# Nanobody design against a DUF2551 protein

A phenylalanine near the C-terminus of the target, a DUF2551 domain-containing protein from Methanohalobium, sits where the nanobody's framework, CDR2 and CDR3 meet. All structures and binding changes here are computed, and none has been checked by experiment.

Target sequence: MDSLQLKIKHRLQKFIEKDEDGVRSNILCVFLNKNKLTIDDLYSIITTKYNISRNSVASMVGYIQSKLGIIQSYKKDYKSPTVYYLKDKYAFIIKMVLKQKFTVS

Starting binder: QVQLQESGGGLVQAGGSLRLSCAASGTDLRYDHMGWYRQAPGKQREWVAGILGVGATAYADFVKGRFTISRDNAKNTVFLQMNSLKPEDTAVYYCNRFNFRTREPLGPWGKGTQVTVSS

Co-folded model of the target and the binder:
């Protein structure tokens, strides 16, 4: 694991430590299982399970992108919603962090 | 919206085996951390086993290698294979989504499935 990957691992560990209601880990699992998501796509999945606003989901995705650096985004054009997707090289780190937190606790 | 249906319970002799199933509607289990809980008469509901959305598993200490949790994403179903059953395993068994950090259940309970182990 290179130095950037280690830095991202530590960011993920801190991110998951604050996961009081399970929303953070669920969002990460959705990104691991879907190629591309809009905020509306993610919200429709999450709201079936959690009492959370669309704005809170959008803020969480923004945090995951800007502070964790594990997802990227694009827009087709200015009228289209932003599409987010996981950077493939970090999928194994996410899985490792979740597994370690579960099995060590 | 999330509906869970437990099945596969029944009466079995000590040392026997049962396989429990948990079918979900209204959600895709691929994203969920799913767990089994049990409640014996007069006792609190207790966590038995869990499987994360990423496939990692853990078990309560009393399981001692006798039970195996698994999932079949194509069937949107979670299983609990129960071997070497003991009378003390007698309980109603429930599945639920759970907080993998605390093992606390997150969603509504189903009706459960009764497991009765005779000596």
């Amino acid at each position: 694991m290179d130095s950037l990957q280690l830095k991202i691992k530590h960011r993920l560990q801190k991110f998951i430590e604050k996961d009081e209601d399970g929303v953070r880990s669920n969002i990460l699992c959705v990104f691991l299982n879907k190629n591309k998501l809009t905020i509306d796509d993610l919200y429709s999945i999450i709201t079936t399970k959690y009492n959370i606003s669309r704005n809170s989901v959008a803020s969480m995705v923004g945090y995951i992108q800007s502070k964790l650096g594990i997802i990227q985004s694009y827009k087709k054009d200015y009228k289209s919603p932003t599409v987010y997707y996981l950077k493939d090289k970090y999928a194994f780190i996410i899985k490792m962090v979740l597994k370690q937190k579960f099995t060590v606790s | 919206q999330v509906q869970l249906q437990e099945s596969g319970g029944g009466l079995v002799q000590a040392g026997g085996s049962l396989r429990l199933s948990c079918a979900a509607s209204g959600t895709d289990l691929r994203y969920d951390h799913m767990g089994w809980y049990r409640q014996a008469p007069g006792k609190q509901r207790e966590w038995v086993a869990g499987i994360l959305g990423v496939g990692a598993t853990a078990y309560a200490d009393f399981v001692k290698g006798r039970f195996t949790i698994s999932r079949d994403n194509a069937k949107n179903t979670v299983f609990l294979q129960m071997n070497s059953l003991k009378p003390e395993d007698t309980a109603v068994y429930y599945c639920n989504r759970f907080n993998f950090r605390t093992r606390e259940p997150l969603g509504p309970w189903g009706k459960g499935t009764q497991v009765t182990v005779s000596s």

Numbering runs sequentially along each chain, not by an antibody scheme. That phenylalanine, Phe102, marks one side of the site, while target Asn26 and Lys49 face CDR1 on the other. Each trial mutates the working design, the best binder so far, and is compared with it. Only improvements carry forward.

## Trial 1: D32F and F100G

For binding to the target, D32F with F100G is predicted to be strongly detrimental. Binder Asp32 normally hydrogen-bonds to target Asn26 and pairs with Lys49, while binder Phe100 lies against target Ile16, Leu98 and Phe102. The mutant cannot be placed reliably, and either loss could be responsible.

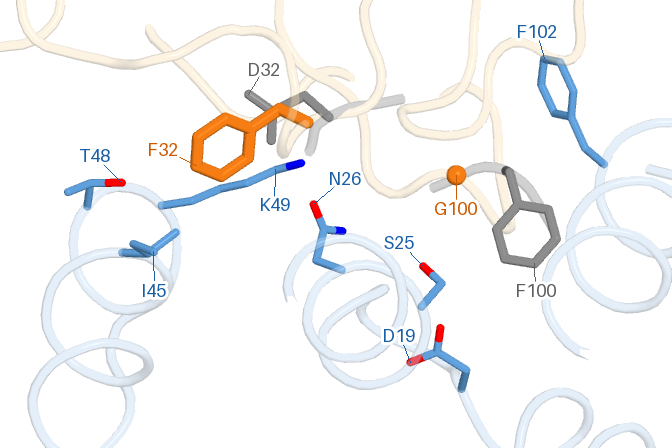
F100G and D32F near target Asn26, Lys49 and Phe102, with old side chains gray, new ones orange and target residues blue. Only one of the repeated predictions is pictured each time, with dashes for its possible hydrogen bonds; the text goes by what most predictions agree on, which may be fewer bonds.

## Trial 2: T27Q and R101G

Introduced together, T27Q and R101G are a setback for predicted binding. Gln27 in CDR1 gains a hydrogen bond to target Thr48, but glycine in CDR3 cannot replace Arg101's bonds to the target backbone at Glu17 and Asp19. Binder Asp32 and Arg97 also lose hydrogen bonds.

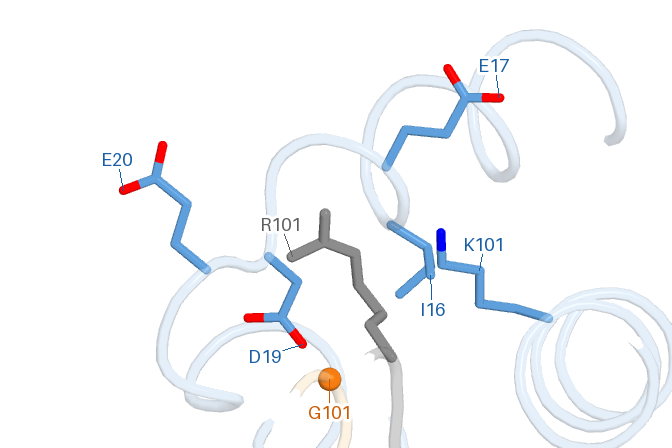
R101G beside target Glu17, Asp19 and Lys101.

## Trial 3: R97I and F100P

With R97I and F100P applied, binding is expected to be reduced. In CDR3, Ile97 still touches target Lys49 but cannot hydrogen-bond to its backbone. Pro100 reaches only target Phe102, probably leaving much of the hydrophobic patch uncovered.

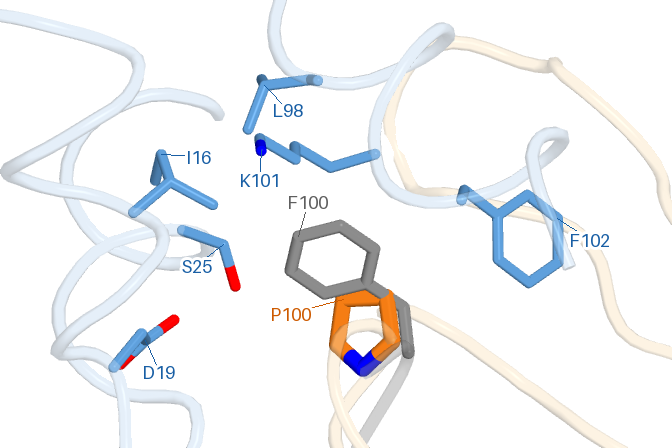
F100P beside target Ile16, Leu98 and Phe102.

## Trial 4: V54L and T57V

For modelled binding, V54L with T57V is detrimental. The longer Leu54 in CDR2 adds contacts with target Cys29 and Leu32, while binder position 57 stays peripheral. The added packing does not explain the decline.

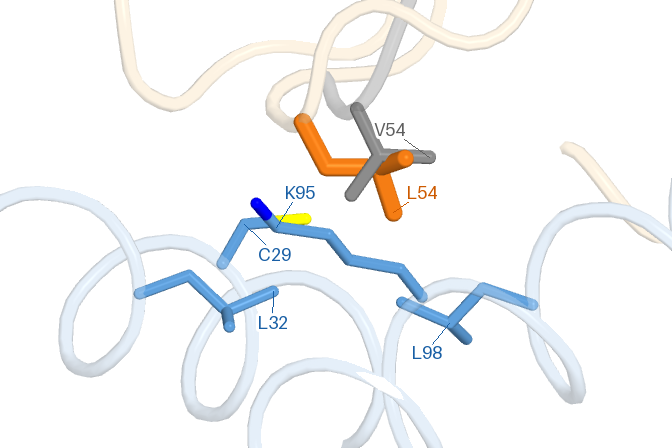
V54L among target Cys29, Leu32, Lys95 and Leu98.

## Trial 5: R101L and L106I

In this binder, R101L and L106I are a predicted setback. In CDR3, Ile106 settles against target Tyr50, and Leu101 touches target Glu17 and Asp19 without bonding to their backbone. Nonpolar contact seems a poor substitute for arginine's hydrogen bonds, though neither mutation is tested alone.

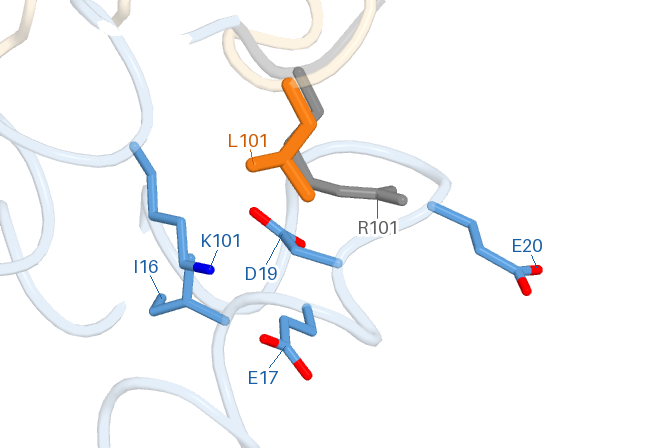
R101L beside target Ile16, Glu17 and Asp19.

## Trial 6: R97Y

With R97Y applied, predicted binding is enhanced. Binder Tyr97 gives up the hydrogen bond to the backbone of target Lys49 but still rests against that residue. Removing a positive charge beside the lysine may outweigh the lost bond. R97Y enters the working design.

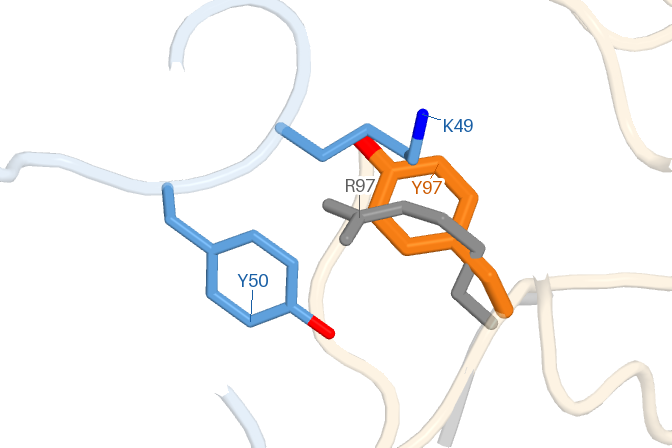
R97Y beside target Lys49 and Tyr50.

## Trial 7: Y97E

For binding to the target, Y97E is computed to be highly detrimental. Binder Glu97 forms a salt bridge with target Lys49, but the ring's packing disappears, as does a hydrogen bond that binder Thr27 makes to the lysine in the working design. Covering Lys49 may matter more than pairing its charge.

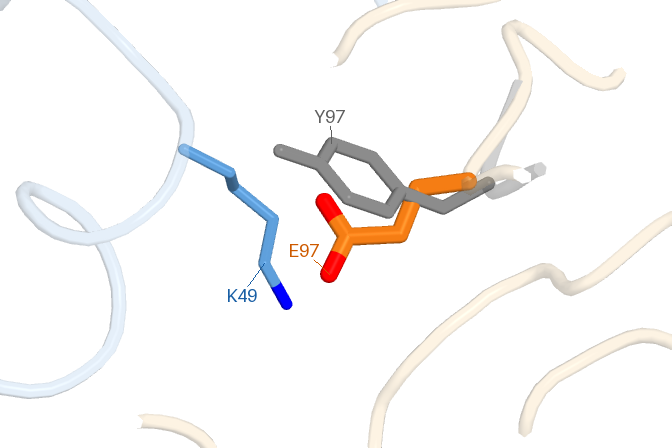
Y97E beside target Lys49.

## Trial 8: T27S and A58M

Introduced together, T27S and A58M are a major setback for predicted binding. Binder Ser27 loses the hydrogen bond to target Lys49, and Met58 in CDR2 loses alanine's contact with target Phe102. Binder Leu52 and Arg101 also shed contacts, suggesting a wider shift in the pose.

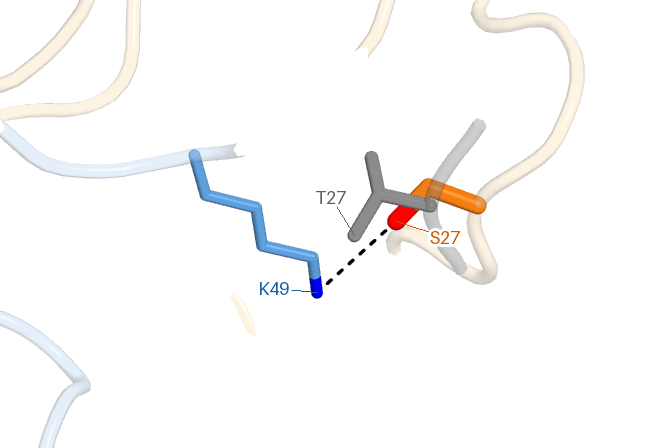
T27S beside target Lys49, with the previous binder superimposed on the new pose.

## Trial 9: R30P and F98I

With R30P and F98I applied, modelled binding is sharply reduced. Position 30 in CDR1 only grazes target Asn33 either way, but neighbouring binder Tyr31 loses its backbone hydrogen bond to target Asn26. Binder Ile98 and framework Trp47 both lack the earlier contact with target Phe102, so both sides of the site suffer.

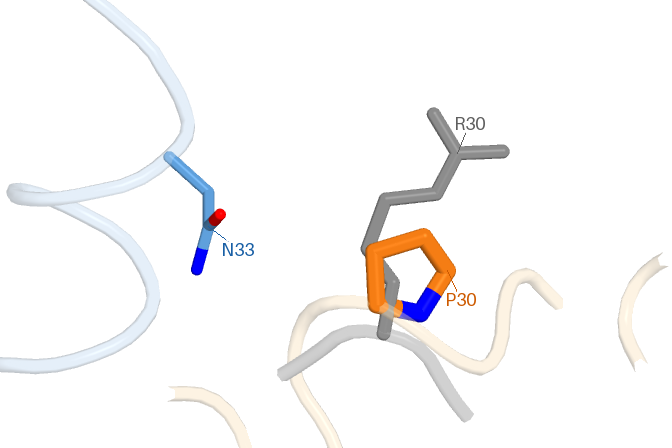
R30P beside target Asn33.

## Trial 10: G53T and Y97F

For predicted binding, G53T with Y97F is detrimental. Thr53 in CDR2 gains packing against target Cys29, and binder Phe97 stays on target Lys49. These contacts leave the result unexplained; glycine's flexibility or tyrosine's hydroxyl could matter.

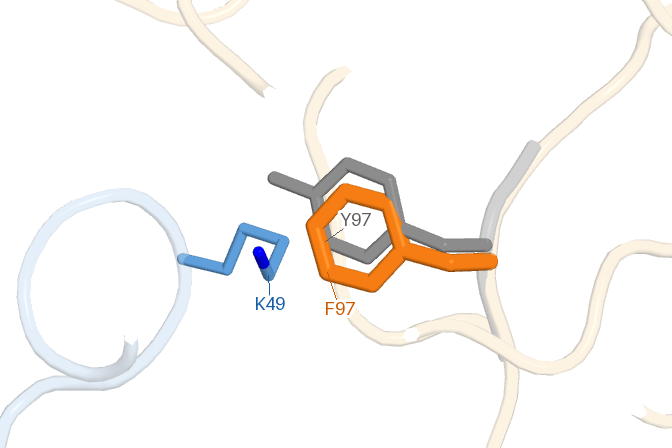
Y97F beside target Lys49.

## Trial 11: R30K and L52F

In this binder, R30K and L52F are a large predicted setback. Binder Lys30 stays marginal, and Phe52 in CDR2 meets target Leu98 and Phe102 as leucine does. Binder Val54 and Arg101 lose contacts, however, perhaps because the bulkier ring changes how the loops sit.

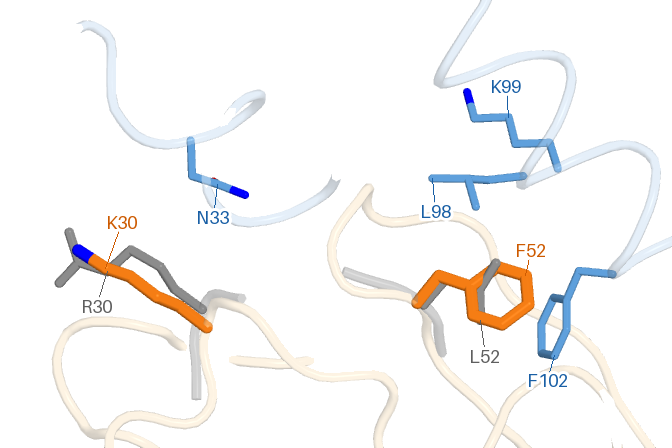
L52F and R30K with target Asn33, Leu98 and Phe102.

## Trial 12: Y31D and H33Y

With Y31D and H33Y applied, binding is expected to fall steeply. In CDR1, Tyr31 normally covers target Val30, Asn33, Lys34 and Ile45, while binder His33 hydrogen-bonds to target Ser25. No dependable complex emerges for the mutant. Charge on a partly nonpolar surface and crowding near Ser25 are both plausible causes.

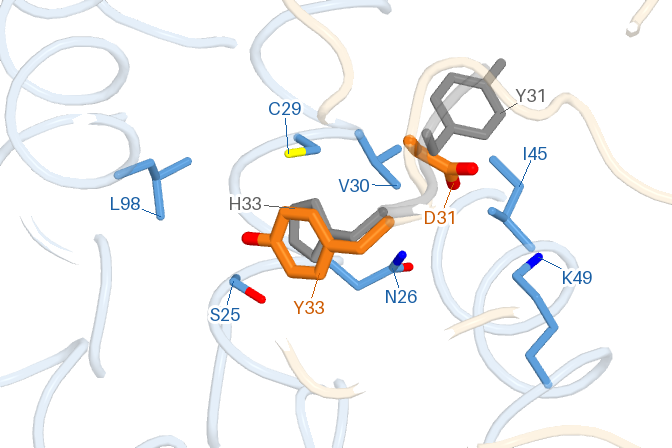
Y31D and H33Y, overlaid on the earlier pose, near target Ser25, Val30 and Ile45.

## Trial 13: T57E

For computed binding, T57E is detrimental. Both side chains at this CDR2 position merely brush target Phe102 and Thr103, so the contacts offer no explanation.

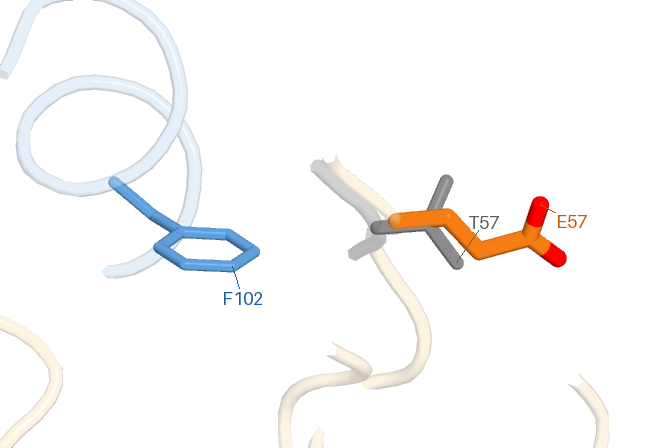
T57E near target Phe102.

## Trial 14: A58G and Y97R

Introduced together, A58G and Y97R set predicted binding back. Binder Gly58 scarcely reaches target Phe102. Binder Arg97 regains its bond to the backbone of target Lys49, but binder Thr27 loses its own bond to that lysine. The result is consistent with undoing trial 6.

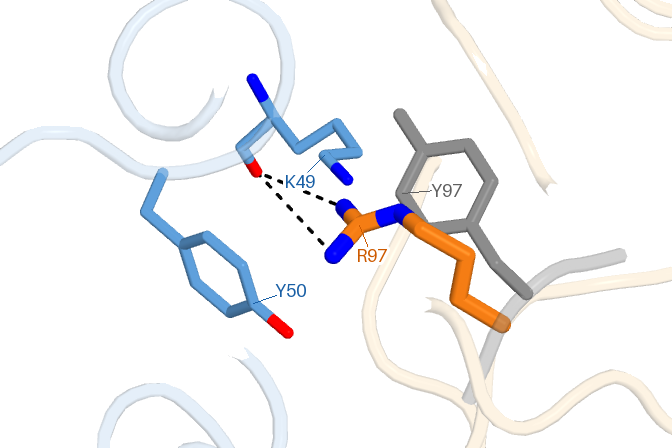
Y97R beside target Lys49 and Tyr50.

## Trial 15: H33T

With H33T applied, predicted binding is reduced. Binder Thr33 touches target Phe102 instead of hydrogen-bonding to Ser25, and binder Trp47 loses its hold on that phenylalanine. Threonine is probably too short to do histidine's job.

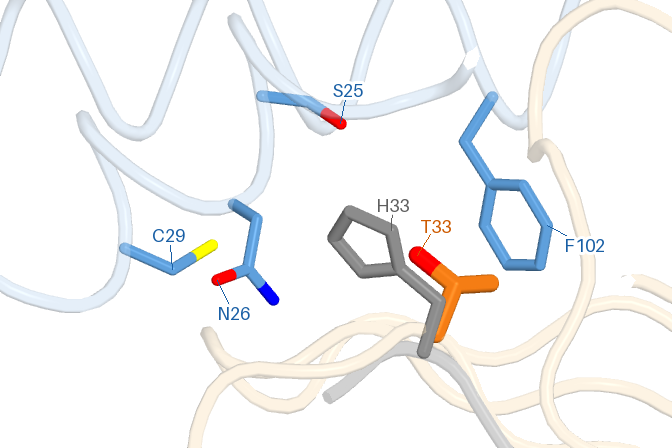
H33T with target Ser25 and Phe102.

## Trial 16: Y97R and N99G

For modelled binding, Y97R with N99G is severely detrimental. Binder Arg97 again puts positive charge beside target Lys49, and Gly99 in CDR3 loses asparagine's hydrogen bond to the backbone of target Glu20. Binder Thr27 and Val54 lose contacts too. The mutations' separate shares are unknown.

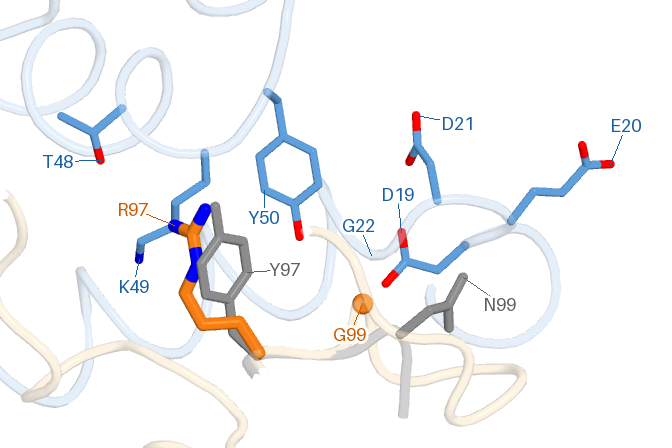
N99G and Y97R near target Glu20, Asp21 and Lys49.

## Trial 17: V54S

Introduced into this binder, V54S is an improvement for predicted binding. Binder Val54 touches target Lys95, Leu98 and Lys99, whereas serine keeps only Lys95. The contacts alone do not explain the gain, but a small polar group may suit this lysine-lined edge. V54S joins the working design.

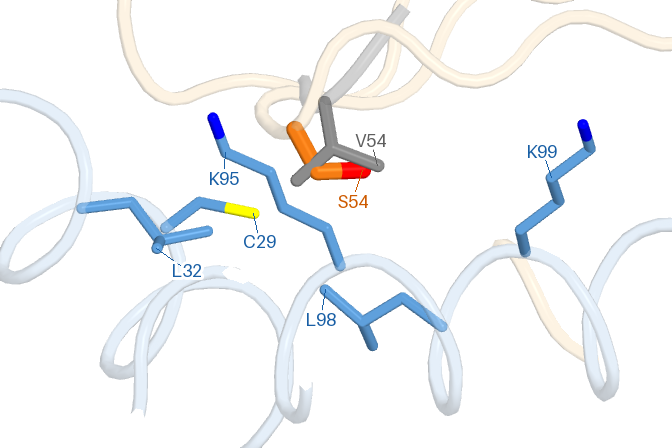
V54S beside target Lys95, Leu98 and Lys99.

## Trial 18: D32W and A58G

With D32W and A58G applied, binding is predicted to be enhanced. Binder Trp32 trades aspartate's hydrogen bond and salt bridge for broad packing across target Asn26, Ile45, Lys49 and Tyr50, while binder Gly58 largely releases target Phe102. Binder Arg30 and Asn99 gain hydrogen bonds, and Thr27 loses its bond. The indole's coverage may help, but the pair shares the credit, and both mutations are kept.

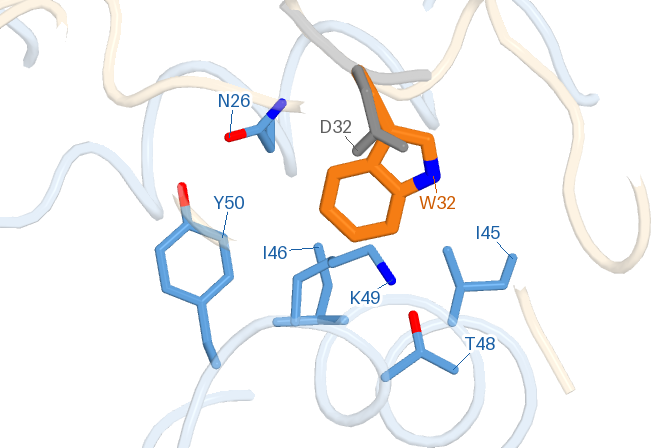
D32W among target Asn26, Ile45, Lys49 and Tyr50.

## The resulting design

The best design carries D32W, V54S, A58G and R97Y. Its interface is modelled with confidence, and its predicted binding is far better than the starting binder's.

Final binder: QVQLQESGGGLVQAGGSLRLSCAASGTDLRYWHMGWYRQAPGKQREWVAGILGSGATGYADFVKGRFTISRDNAKNTVFLQMNSLKPEDTAVYYCNYFNFRTREPLGPWGKGTQVTVSS

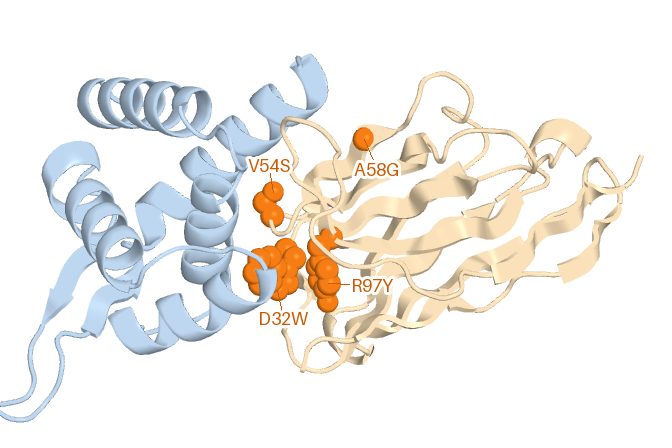
The whole final complex, with the target pale blue, the binder pale orange and side chains changed from the start as orange spheres.

## What this target wants

The predictions favor a hydrophobic cluster around target Phe102, built from binder Trp47, Leu52, Phe98 and Phe100. Across target Val30, Ile45 and Lys49, they favor aromatic cover from binder Tyr31, Trp32 and Tyr97, with no salt bridge to the lysine required.

Polar side chains complete the modelled interface: binder His33 bonds to target Ser25, and binder Asn99 and Arg101 bond to the target backbone from Glu17 to Asp21. At binder position 54, small, polar serine is preferred to valine.

The predictions disfavor arginine or glutamate at binder position 97, glutamate at 57 and threonine at 33. On the weaker evidence of paired mutations, they also discourage removing the binder's aromatic rings at 31, 98 or 100, replacing Asn99 or Arg101, and adding bulk to CDR2.